Q: The target is the transcription elongation factor GreA/GreB N-terminal domain-containing protein from the Microgenomates group.

Target sequence: MNKNVKQEKLKLWKKQQAELEEQLSLAMVKKGEAAQEGDLRENAKYQDAAEQADLLSARLNNIQKMIKELEQNG

Starting antibody Fv, numbered sequentially along its heavy (H:) and light (L:) chains: VH: QVQLVQSGAEVKKPGASVKVSCKASGYTFTDDHFNWVRQAPGQGLEWMGNIDFENGKTNYNEKFKNRVTMTRDTSTSTVYMELSSLRSEDTAVYYCARMGYGGFDYWGQGTLVTVSS VL: DIVMTQSPDSLAVSLGERATINCKSSQSLYIDILNKNYLTWYQQKPGQPPKLLIYWDDILESGVPDRFSGSGSGTDFTLTISSLQAEDVAVYYCQNEYRYPLTFGGGTKVEIK

Computed backbone of the complex, before any changes:
Amino acid sequence: MNKNVKQEKLKLWKKQQAELEEQLSLAMVKKGEAAQEGDLRENAKYQDAAEQADLLSARLNNIQKMIKELEQNG
Amino acid sequence: QVQLVQSGAEVKKPGASVKVSCKASGYTFTDDHFNWVRQAPGQGLEWMGNIDFENGKTNYNEKFKNRVTMTRDTSTSTVYMELSSLRSEDTAVYYCARMGYGGFDYWGQGTLVTVSS
Amino acid sequence: DIVMTQSPDSLAVSLGERATINCKSSQSLYIDILNKNYLTWYQQKPGQPPKLLIYWDDILESGVPDRFSGSGSGTDFTLTISSLQAEDVAVYYCQNEYRYPLTFGGGTKVEIK
């Protein structure tokens, strides 16, 4: 992979990483708010937020590893 | 180069169980989500569920939750999908796929499971 | 569950012409902070696993030719092949990646006319 292509990929991936971090933060706030309420609708909101946090965590973890590998392997 | 290598084809009778393996190679895995997707002959793709390799937590499609078990072995970088109480309509190719930062970016070669009387 | 509905079921297009595949979700897949949708497109050729083409509605996976593009709005999505090539004969699937279960559309078979 030539250096220009590598640097453009890193820039894109770091931007996507930051966007995923922000999305995960929002999902975690929604999860915490839902957990404080004790009715059936609030339980459904908790499950939805928890599922979103799970998906976002998986994606974030993957892009972090891809960035690290690209930086090290050049 | 990441590769997902699945176990070989299986022929089963109705009522039996099948356990398909998916081994990751090409780097050390500790925390990816691995999905299982099946495809009956001539049909579309059906998501069955996934497993978080780090902690073993599963998310199952409700359609399968009473018959499917997904597990992992951290020492061999392998995930497993076991489907019980097999029926003829479970005849399909079963794929494992890694959840990327967007989409499923790596897929195993597929494992044909044939359920016949 | 989010139901993904593709149309048409099959499509015949002359070489070099535009192919358009539609996908509709029963619920919004929209991500407000990214201004994008959690919608993914795959290509599958006979005897092969699916291949990732497009993620987050319109981002092309590395190595995918730029004749492929995606667009959409919340529940209505389009995969476009601007100039069909022989190697593009395949079945195309959309997928909801917004929430579990991560459901697929029924597929669209693209053939050369």
């Amino acid at each position: 992979m030539n250096k220009n292509v590598k640097q453009e990929k890193l820039k894109l991936w770091k931007k996507q990483q930051a966007e995923l971090e922000e999305q995960l933060s929002l999902a975690m706030v929604k999860k915490g708010e839902a957990a404080q309420e004790g009715d059936l609708r609030e339980n459904a909101k908790y499950q939805d937020a928890a599922e979103q946090a799970d998906l976002l965590s998986a994606r974030l973890n993957n892009i972090q590893k891809m960035i690290k590998e690209l930086e090290q392997n050049g | 180069q990441v590769q997902l290598v699945q176990s070989g084809a299986e022929v089963k009778k109705p009522g039996a169980s099948v356990k398909v393996s998916c081994k990751a190679s090409g780097y050390t895995f500790t925390d990816d989500h691995f999905n299982w997707v099946r495809q009956a002959p001539g049909q579309g793709l059906e998501w069955m569920g996934n497993i978080d390799f780090e902690n073993g937590k599963t998310n199952y499609n409700e359609k399968f939750k009473n018959r499917v078990t997904m597990t992992r072995d951290t020492s061999t970088s392998t995930v497993y999908m076991e489907l019980s109480s097999l029926r003829s309509e479970d005849t399909a190719v079963y794929y494992c796929a890694r959840m990327g930062y967007g989409g499923f970016d790596y897929w195993g070669q597929g494992t044909l499971v044939t359920v016949s009387s | 569950d989010i139901v993904m509905t593709q149309s048409p079921d099959s499509l015949a297009v002359s070489l070099g012409e535009r192919a358009t595949i539609n996908c509709k979700s029963s619920q919004s897949l929209y991500i407000d902070i990214l201004n994008k949708n959690y919608l993914t497109w795959y290509q599958q050729k006979p005897g092969q696993p699916p291949k990732l083409l497009i993620y987050w509605d319109d981002i092309l996976e590395s190595g995918v030719p730029d004749r492929f593009s995606g667009s959409g709005s919340g529940t209505d999505f389009t995969l476009t092949i601007s100039s069909l090539q022989a190697e593009d004969v395949a079945v195309y699937y959309c997928q909801n990646e917004y929430r579990y279960p991560l459901t697929f559309g029924g597929g669209t078979k693209v053939e050369i006319k």

A: All structures and binding effects described here are computed, not measured.

Q: How does a mutant with H:tyrosine 101 to histidine and L:leucine 102 to threonine fare?

A: H:Tyr101 packs against target Trp13, Arg59, Ile63 and Met66 and hydrogen-bonds to Trp13 and Asn62, while L:Leu102 touches target Leu55. The pair ranks better and becomes the current lead. Histidine keeps the packing and trades the Trp13 bond for side-chain bonds to Gln16 and Asn62; threonine makes no lasting contact. A smaller polar ring may suit this partly polar patch, though neither substitution is tested alone.

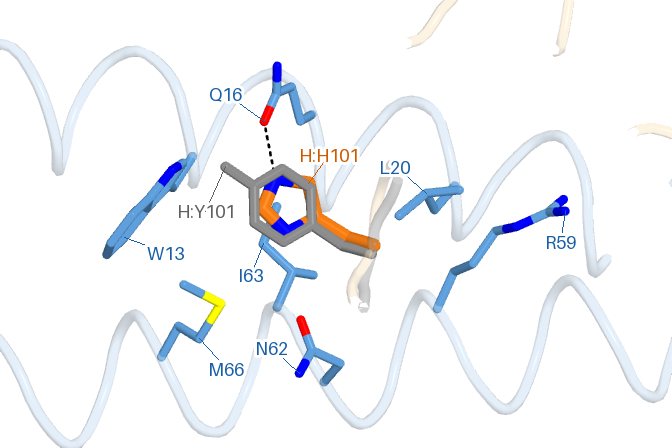
H:tyrosine 101 to histidine near target Trp13, Gln16, Asn62 and Met66, with the old side chain gray, the new one orange and target residues blue. In every panel, a dashed line is a polar contact in that particular model; some don't hold up in repeat predictions, and the text doesn't count them.

Q: What about H:glycine 100 to glutamine?

A: The glycine only grazes target Arg59 and Asn62. Replacing it is predicted to destabilize the complex greatly, and no reliable binding arrangement emerges. The loop may need glycine's small size or backbone freedom.

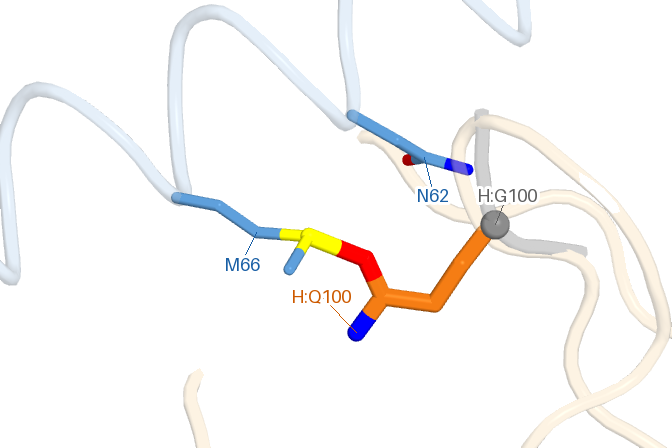
H:glycine 100 to glutamine beside target Asn62 and Met66.

Q: And H:asparagine 59 to aspartate?

A: In the current lead, this asparagine lightly touches target Asp54. The mutant ranks worse. It puts two negative charges close together, so repulsion is the likely cause, and the salt bridge from H:Asp31 to target Lys65 also disappears.

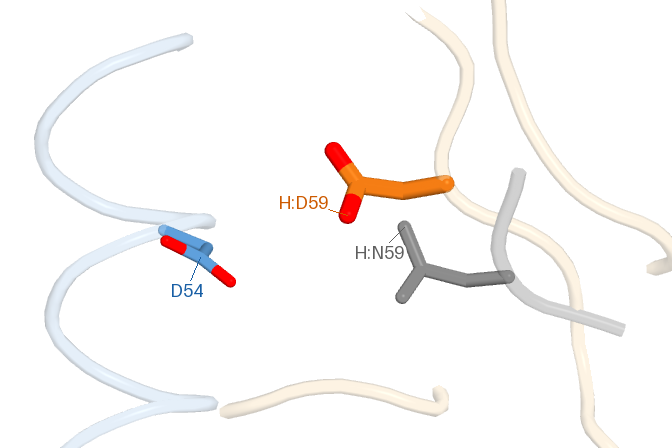
H:asparagine 59 to aspartate beside target Asp54.

Q: What happens with L:isoleucine 33 to arginine plus L:tyrosine 100 to histidine?

A: L:Ile33 rests against target Glu22, Gln23 and Leu26. L:Tyr100 lies on target Glu51 and Leu55, bonding to Asp54 and, through its backbone, to Glu51. Predicted affinity decreases. Arginine forms a salt bridge with Glu22 but leaves Gln23, and histidine adds a bond to Glu51 but loses Asp54. The new polar contacts apparently fail to repay those lost.

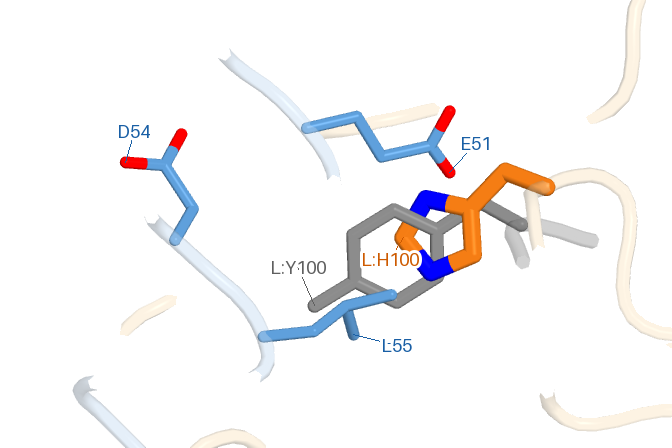
L:tyrosine 100 to histidine near target Glu51, Asp54 and Leu55.

Q: How about H:glycine 100 to asparagine with L:serine 62 to tyrosine?

A: Both original residues make only slight contact, the glycine with target Arg59 and Asn62, the serine with target Lys9. The result is a predicted loss. Tyrosine packs against target Val5 and Lys9, but asparagine gains little, and neighboring H:His101 loses a bond to Asn62. This fits a preference for glycine at H:100, although the tyrosine could also contribute.

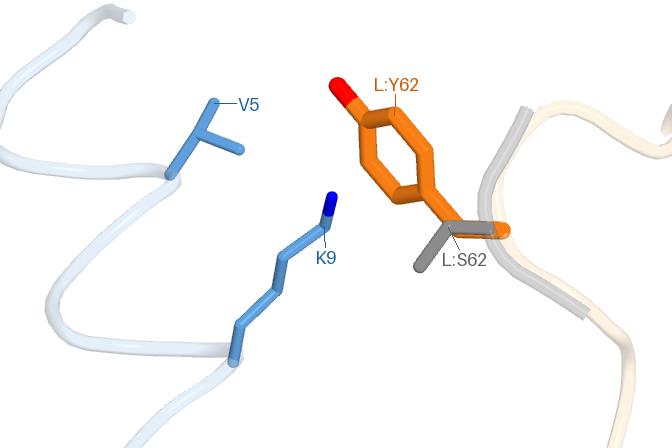
L:serine 62 to tyrosine near target Val5 and Lys9.

Q: What comes of H:aspartate 32 to tyrosine and L:tyrosine 100 to aspartate?

A: H:Asp32 forms a salt bridge with target Lys65, and L:Tyr100 engages target Glu51, Asp54 and Leu55. The combination is predicted to be very harmful, leaving the geometry uncertain. It removes a charge partner for Lys65 and brings a negative charge toward an acidic patch, and either could be responsible.

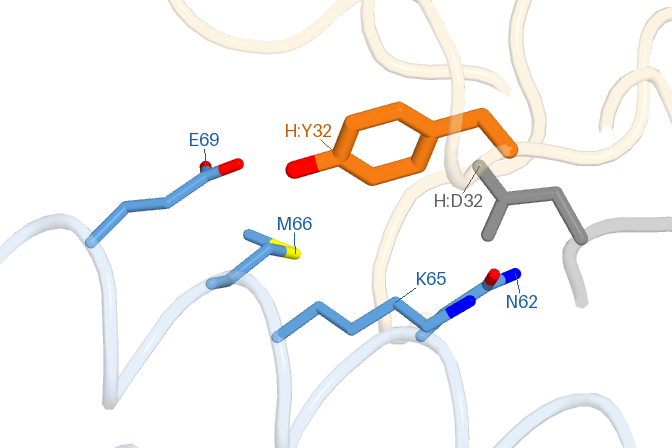
H:aspartate 32 to tyrosine near target Asn62, Lys65, Met66 and Glu69.

Q: And L:tyrosine 38 to phenylalanine?

A: The ring sits against target Leu56 and Arg59, and the tyrosine hydrogen-bonds to target Gln23. This substitution is predicted to stabilize the complex and joins the current lead. Phenylalanine keeps the packing without the bond. The ring seems to be what matters, and the hydroxyl may cost more to strip of water than its bond returns.

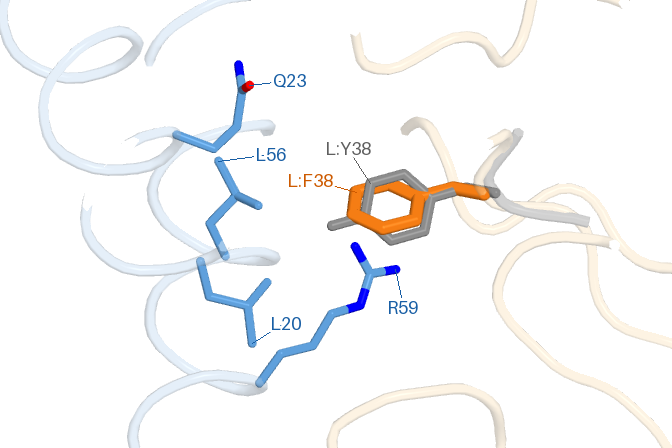
L:tyrosine 38 to phenylalanine near target Gln23, Leu56 and Arg59.

Q: What does L:arginine 99 to leucine do?

A: The arginine makes a salt bridge with target Asp48. The mutant ranks better, so the leucine is carried forward. It packs against Asp48, while adjacent L:Tyr100 regains a backbone bond to target Glu51 and adds packing on Asp54. Salt bridges exposed to water are often worth little, and leucine may let the loop settle more closely.

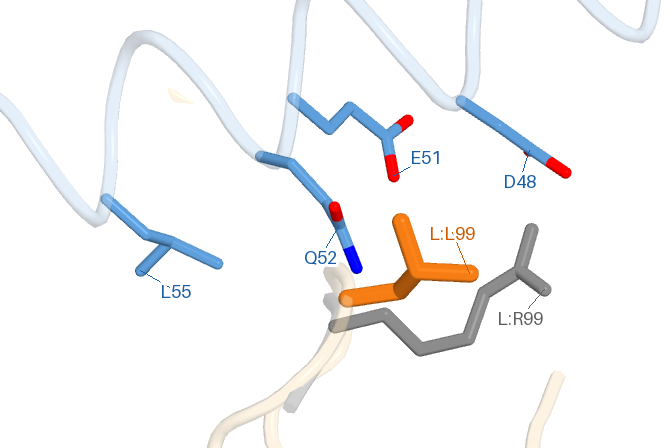
L:arginine 99 to leucine near target Asp48, Glu51, Gln52 and Leu55.

Q: How do L:isoleucine 33 to lysine and L:phenylalanine 38 to glutamine compare with the current lead?

A: L:Ile33 now contacts target Glu19, Glu22 and Gln23, and L:Phe38 covers target Leu56 and Arg59. Together the substitutions give a predicted loss. Lysine keeps only Glu22, with a salt bridge, and glutamine hydrogen-bonds to Arg59 but gives up the ring's packing. Again, polar contacts seem a poor exchange for nonpolar coverage.

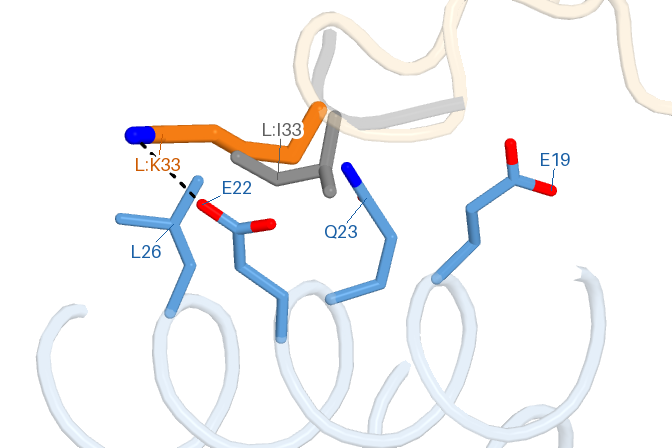
L:isoleucine 33 to lysine near target Glu19, Glu22, Gln23 and Leu26.

Q: What about H:aspartate 31 to leucine with L:leucine 34 to valine?

A: H:Asp31 pairs with target Lys65, and L:Leu34 leans on target Glu19 and Gln23. Predicted affinity decreases sharply. The new leucine touches target Asn61 but cannot form the salt bridge. Valine retains both contacts, though L:Ile33 loses Glu19 and its backbone bond to Gln23. The missing charge pair is a plausible cause, but the two effects cannot be separated.

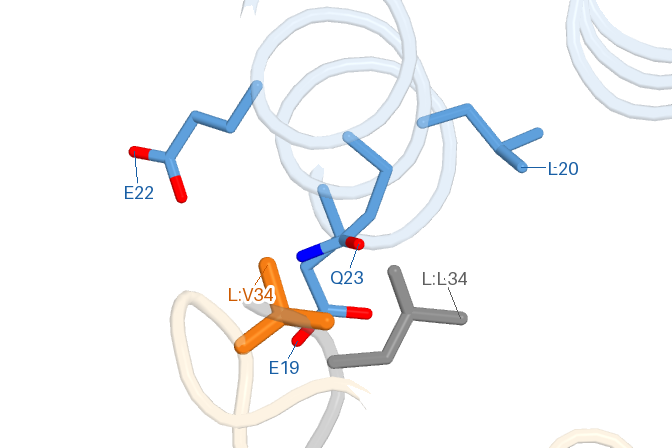
L:leucine 34 to valine near target Glu19, Leu20, Glu22 and Gln23.

Q: And H:threonine 30 to serine with L:tyrosine 55 to phenylalanine?

A: H:Thr30 brushes target Lys65, while the framework residue L:Tyr55 hydrogen-bonds to target Gln16. This mutant ranks worse. Serine gains a backbone bond to Lys65, but phenylalanine scarcely reaches Gln16. Unlike the hydroxyl at L:38, this one may be worth keeping, perhaps because the ring alone offers little contact.

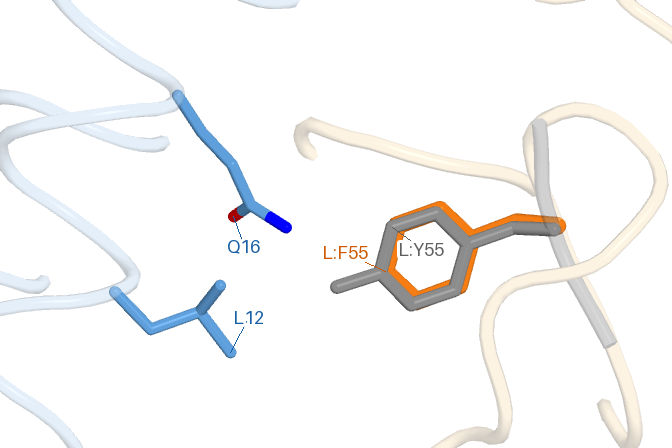
L:tyrosine 55 to phenylalanine near target Leu12 and Gln16.

Q: What is the effect of H:histidine 101 to aspartate?

A: The histidine lies against target Trp13, Arg59, Ile63 and Met66 and bonds to Gln16 and Asn62. Aspartate is predicted to destabilize the complex severely, with no dependable placement of the antibody. Tyrosine and histidine both supply a ring, whereas aspartate would probably underfill the site and bury a charge among nonpolar groups.

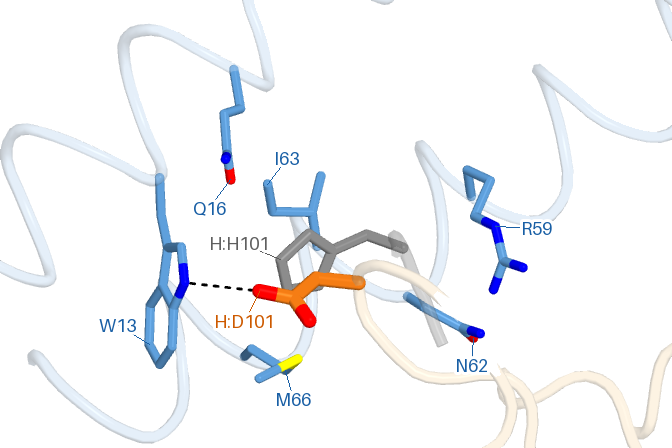
H:histidine 101 to aspartate near target Trp13, Arg59, Ile63 and Met66.

Q: How about L:isoleucine 31 to glutamine and L:leucine 34 to isoleucine?

A: Both original side chains touch target Gln23, and L:Leu34 also touches Glu19. The pair is a predicted gain and enters the current lead. Glutamine hydrogen-bonds to target Gln23 and Gln52, while L:Ile34 keeps the packing and adds a backbone bond to Gln23. L:Asp32 also bonds to Gln23, and L:Glu97 gains a salt bridge with target Arg59. Adding bonds while largely preserving packing probably explains the result, with the credit unresolved between the two.

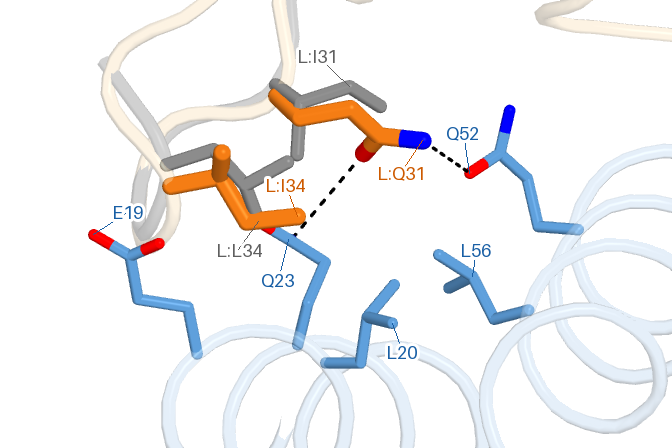
L:isoleucine 31 to glutamine and L:leucine 34 to isoleucine near target Glu19, Gln23 and Gln52.

Q: What happens with H:arginine 98 to phenylalanine and H:glycine 103 to isoleucine?

A: H:Arg98 has marginal contact with target Asn62 and Met66, as does H:Gly103 with target Arg59. The mutant ranks far worse and yields no trustworthy structure of the complex. Such light contacts do not explain the drop; the loop's shape may be disturbed.

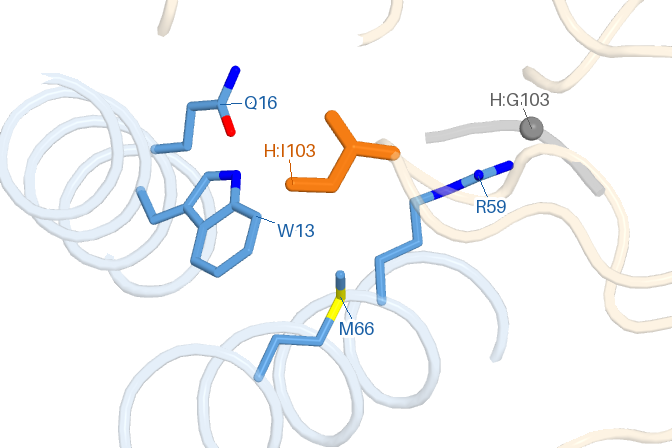
H:glycine 103 to isoleucine near target Trp13, Gln16, Arg59 and Met66, with the mutant laid onto the earlier design's pose.

Q: And H:glycine 103 to isoleucine alone?

A: The glycine, again, only skims target Arg59. This single substitution is a large predicted loss. Isoleucine finds no stable target contact, and backbone bonds vanish from H:His101 to target Asn62 and from L:Tyr98 to target Gln52. A branched side chain probably distorts the loop, which could account for the preceding result without implicating H:Phe98.

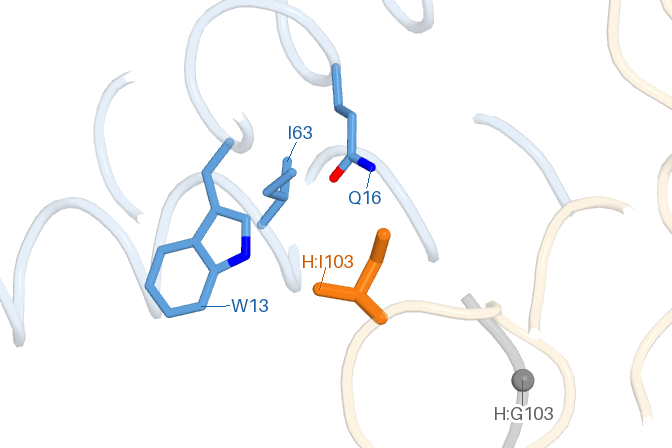
H:glycine 103 to isoleucine near target Trp13, Gln16 and Ile63, with the old binder laid onto the new pose.

Q: Which design is best overall?

A: The current lead, carrying H:His101, L:Gln31, L:Ile34, L:Phe38, L:Leu99 and L:Thr102, ranks far better than the start and has a confidently predicted interface.

Its sequence: VH: QVQLVQSGAEVKKPGASVKVSCKASGYTFTDDHFNWVRQAPGQGLEWMGNIDFENGKTNYNEKFKNRVTMTRDTSTSTVYMELSSLRSEDTAVYYCARMGHGGFDYWGQGTLVTVSS VL: DIVMTQSPDSLAVSLGERATINCKSSQSLYQDIINKNFLTWYQQKPGQPPKLLIYWDDILESGVPDRFSGSGSGTDFTLTISSLQAEDVAVYYCQNEYLYPTTFGGGTKVEIK

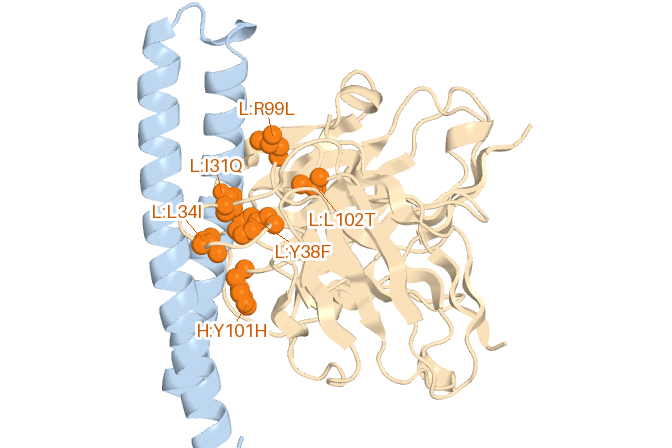
The whole final complex, with the target pale blue, the binder pale orange and side chains that differ from the start as orange spheres.

Q: What does this target want from a binder?

A: The predictions favor rings on its helical surface: histidine at H:101 against target Trp13, Ile63 and Met66, phenylalanine at L:38 against Leu56 and Arg59, and tyrosine at L:100 against Glu51, Asp54 and Leu55. Leucine at L:99 is preferred to arginine. Paired substitutions suggest, less firmly, aspartates at H:31 and H:32 for target Lys65, tyrosine at L:55 for Gln16, and glutamine at L:31 with isoleucines at L:33 and L:34 around Gln23.

They disfavor negative charge near target Asp54 or at H:101, enlarging the glycines at H:100 and H:103, and giving up packing for a salt bridge to target Glu22.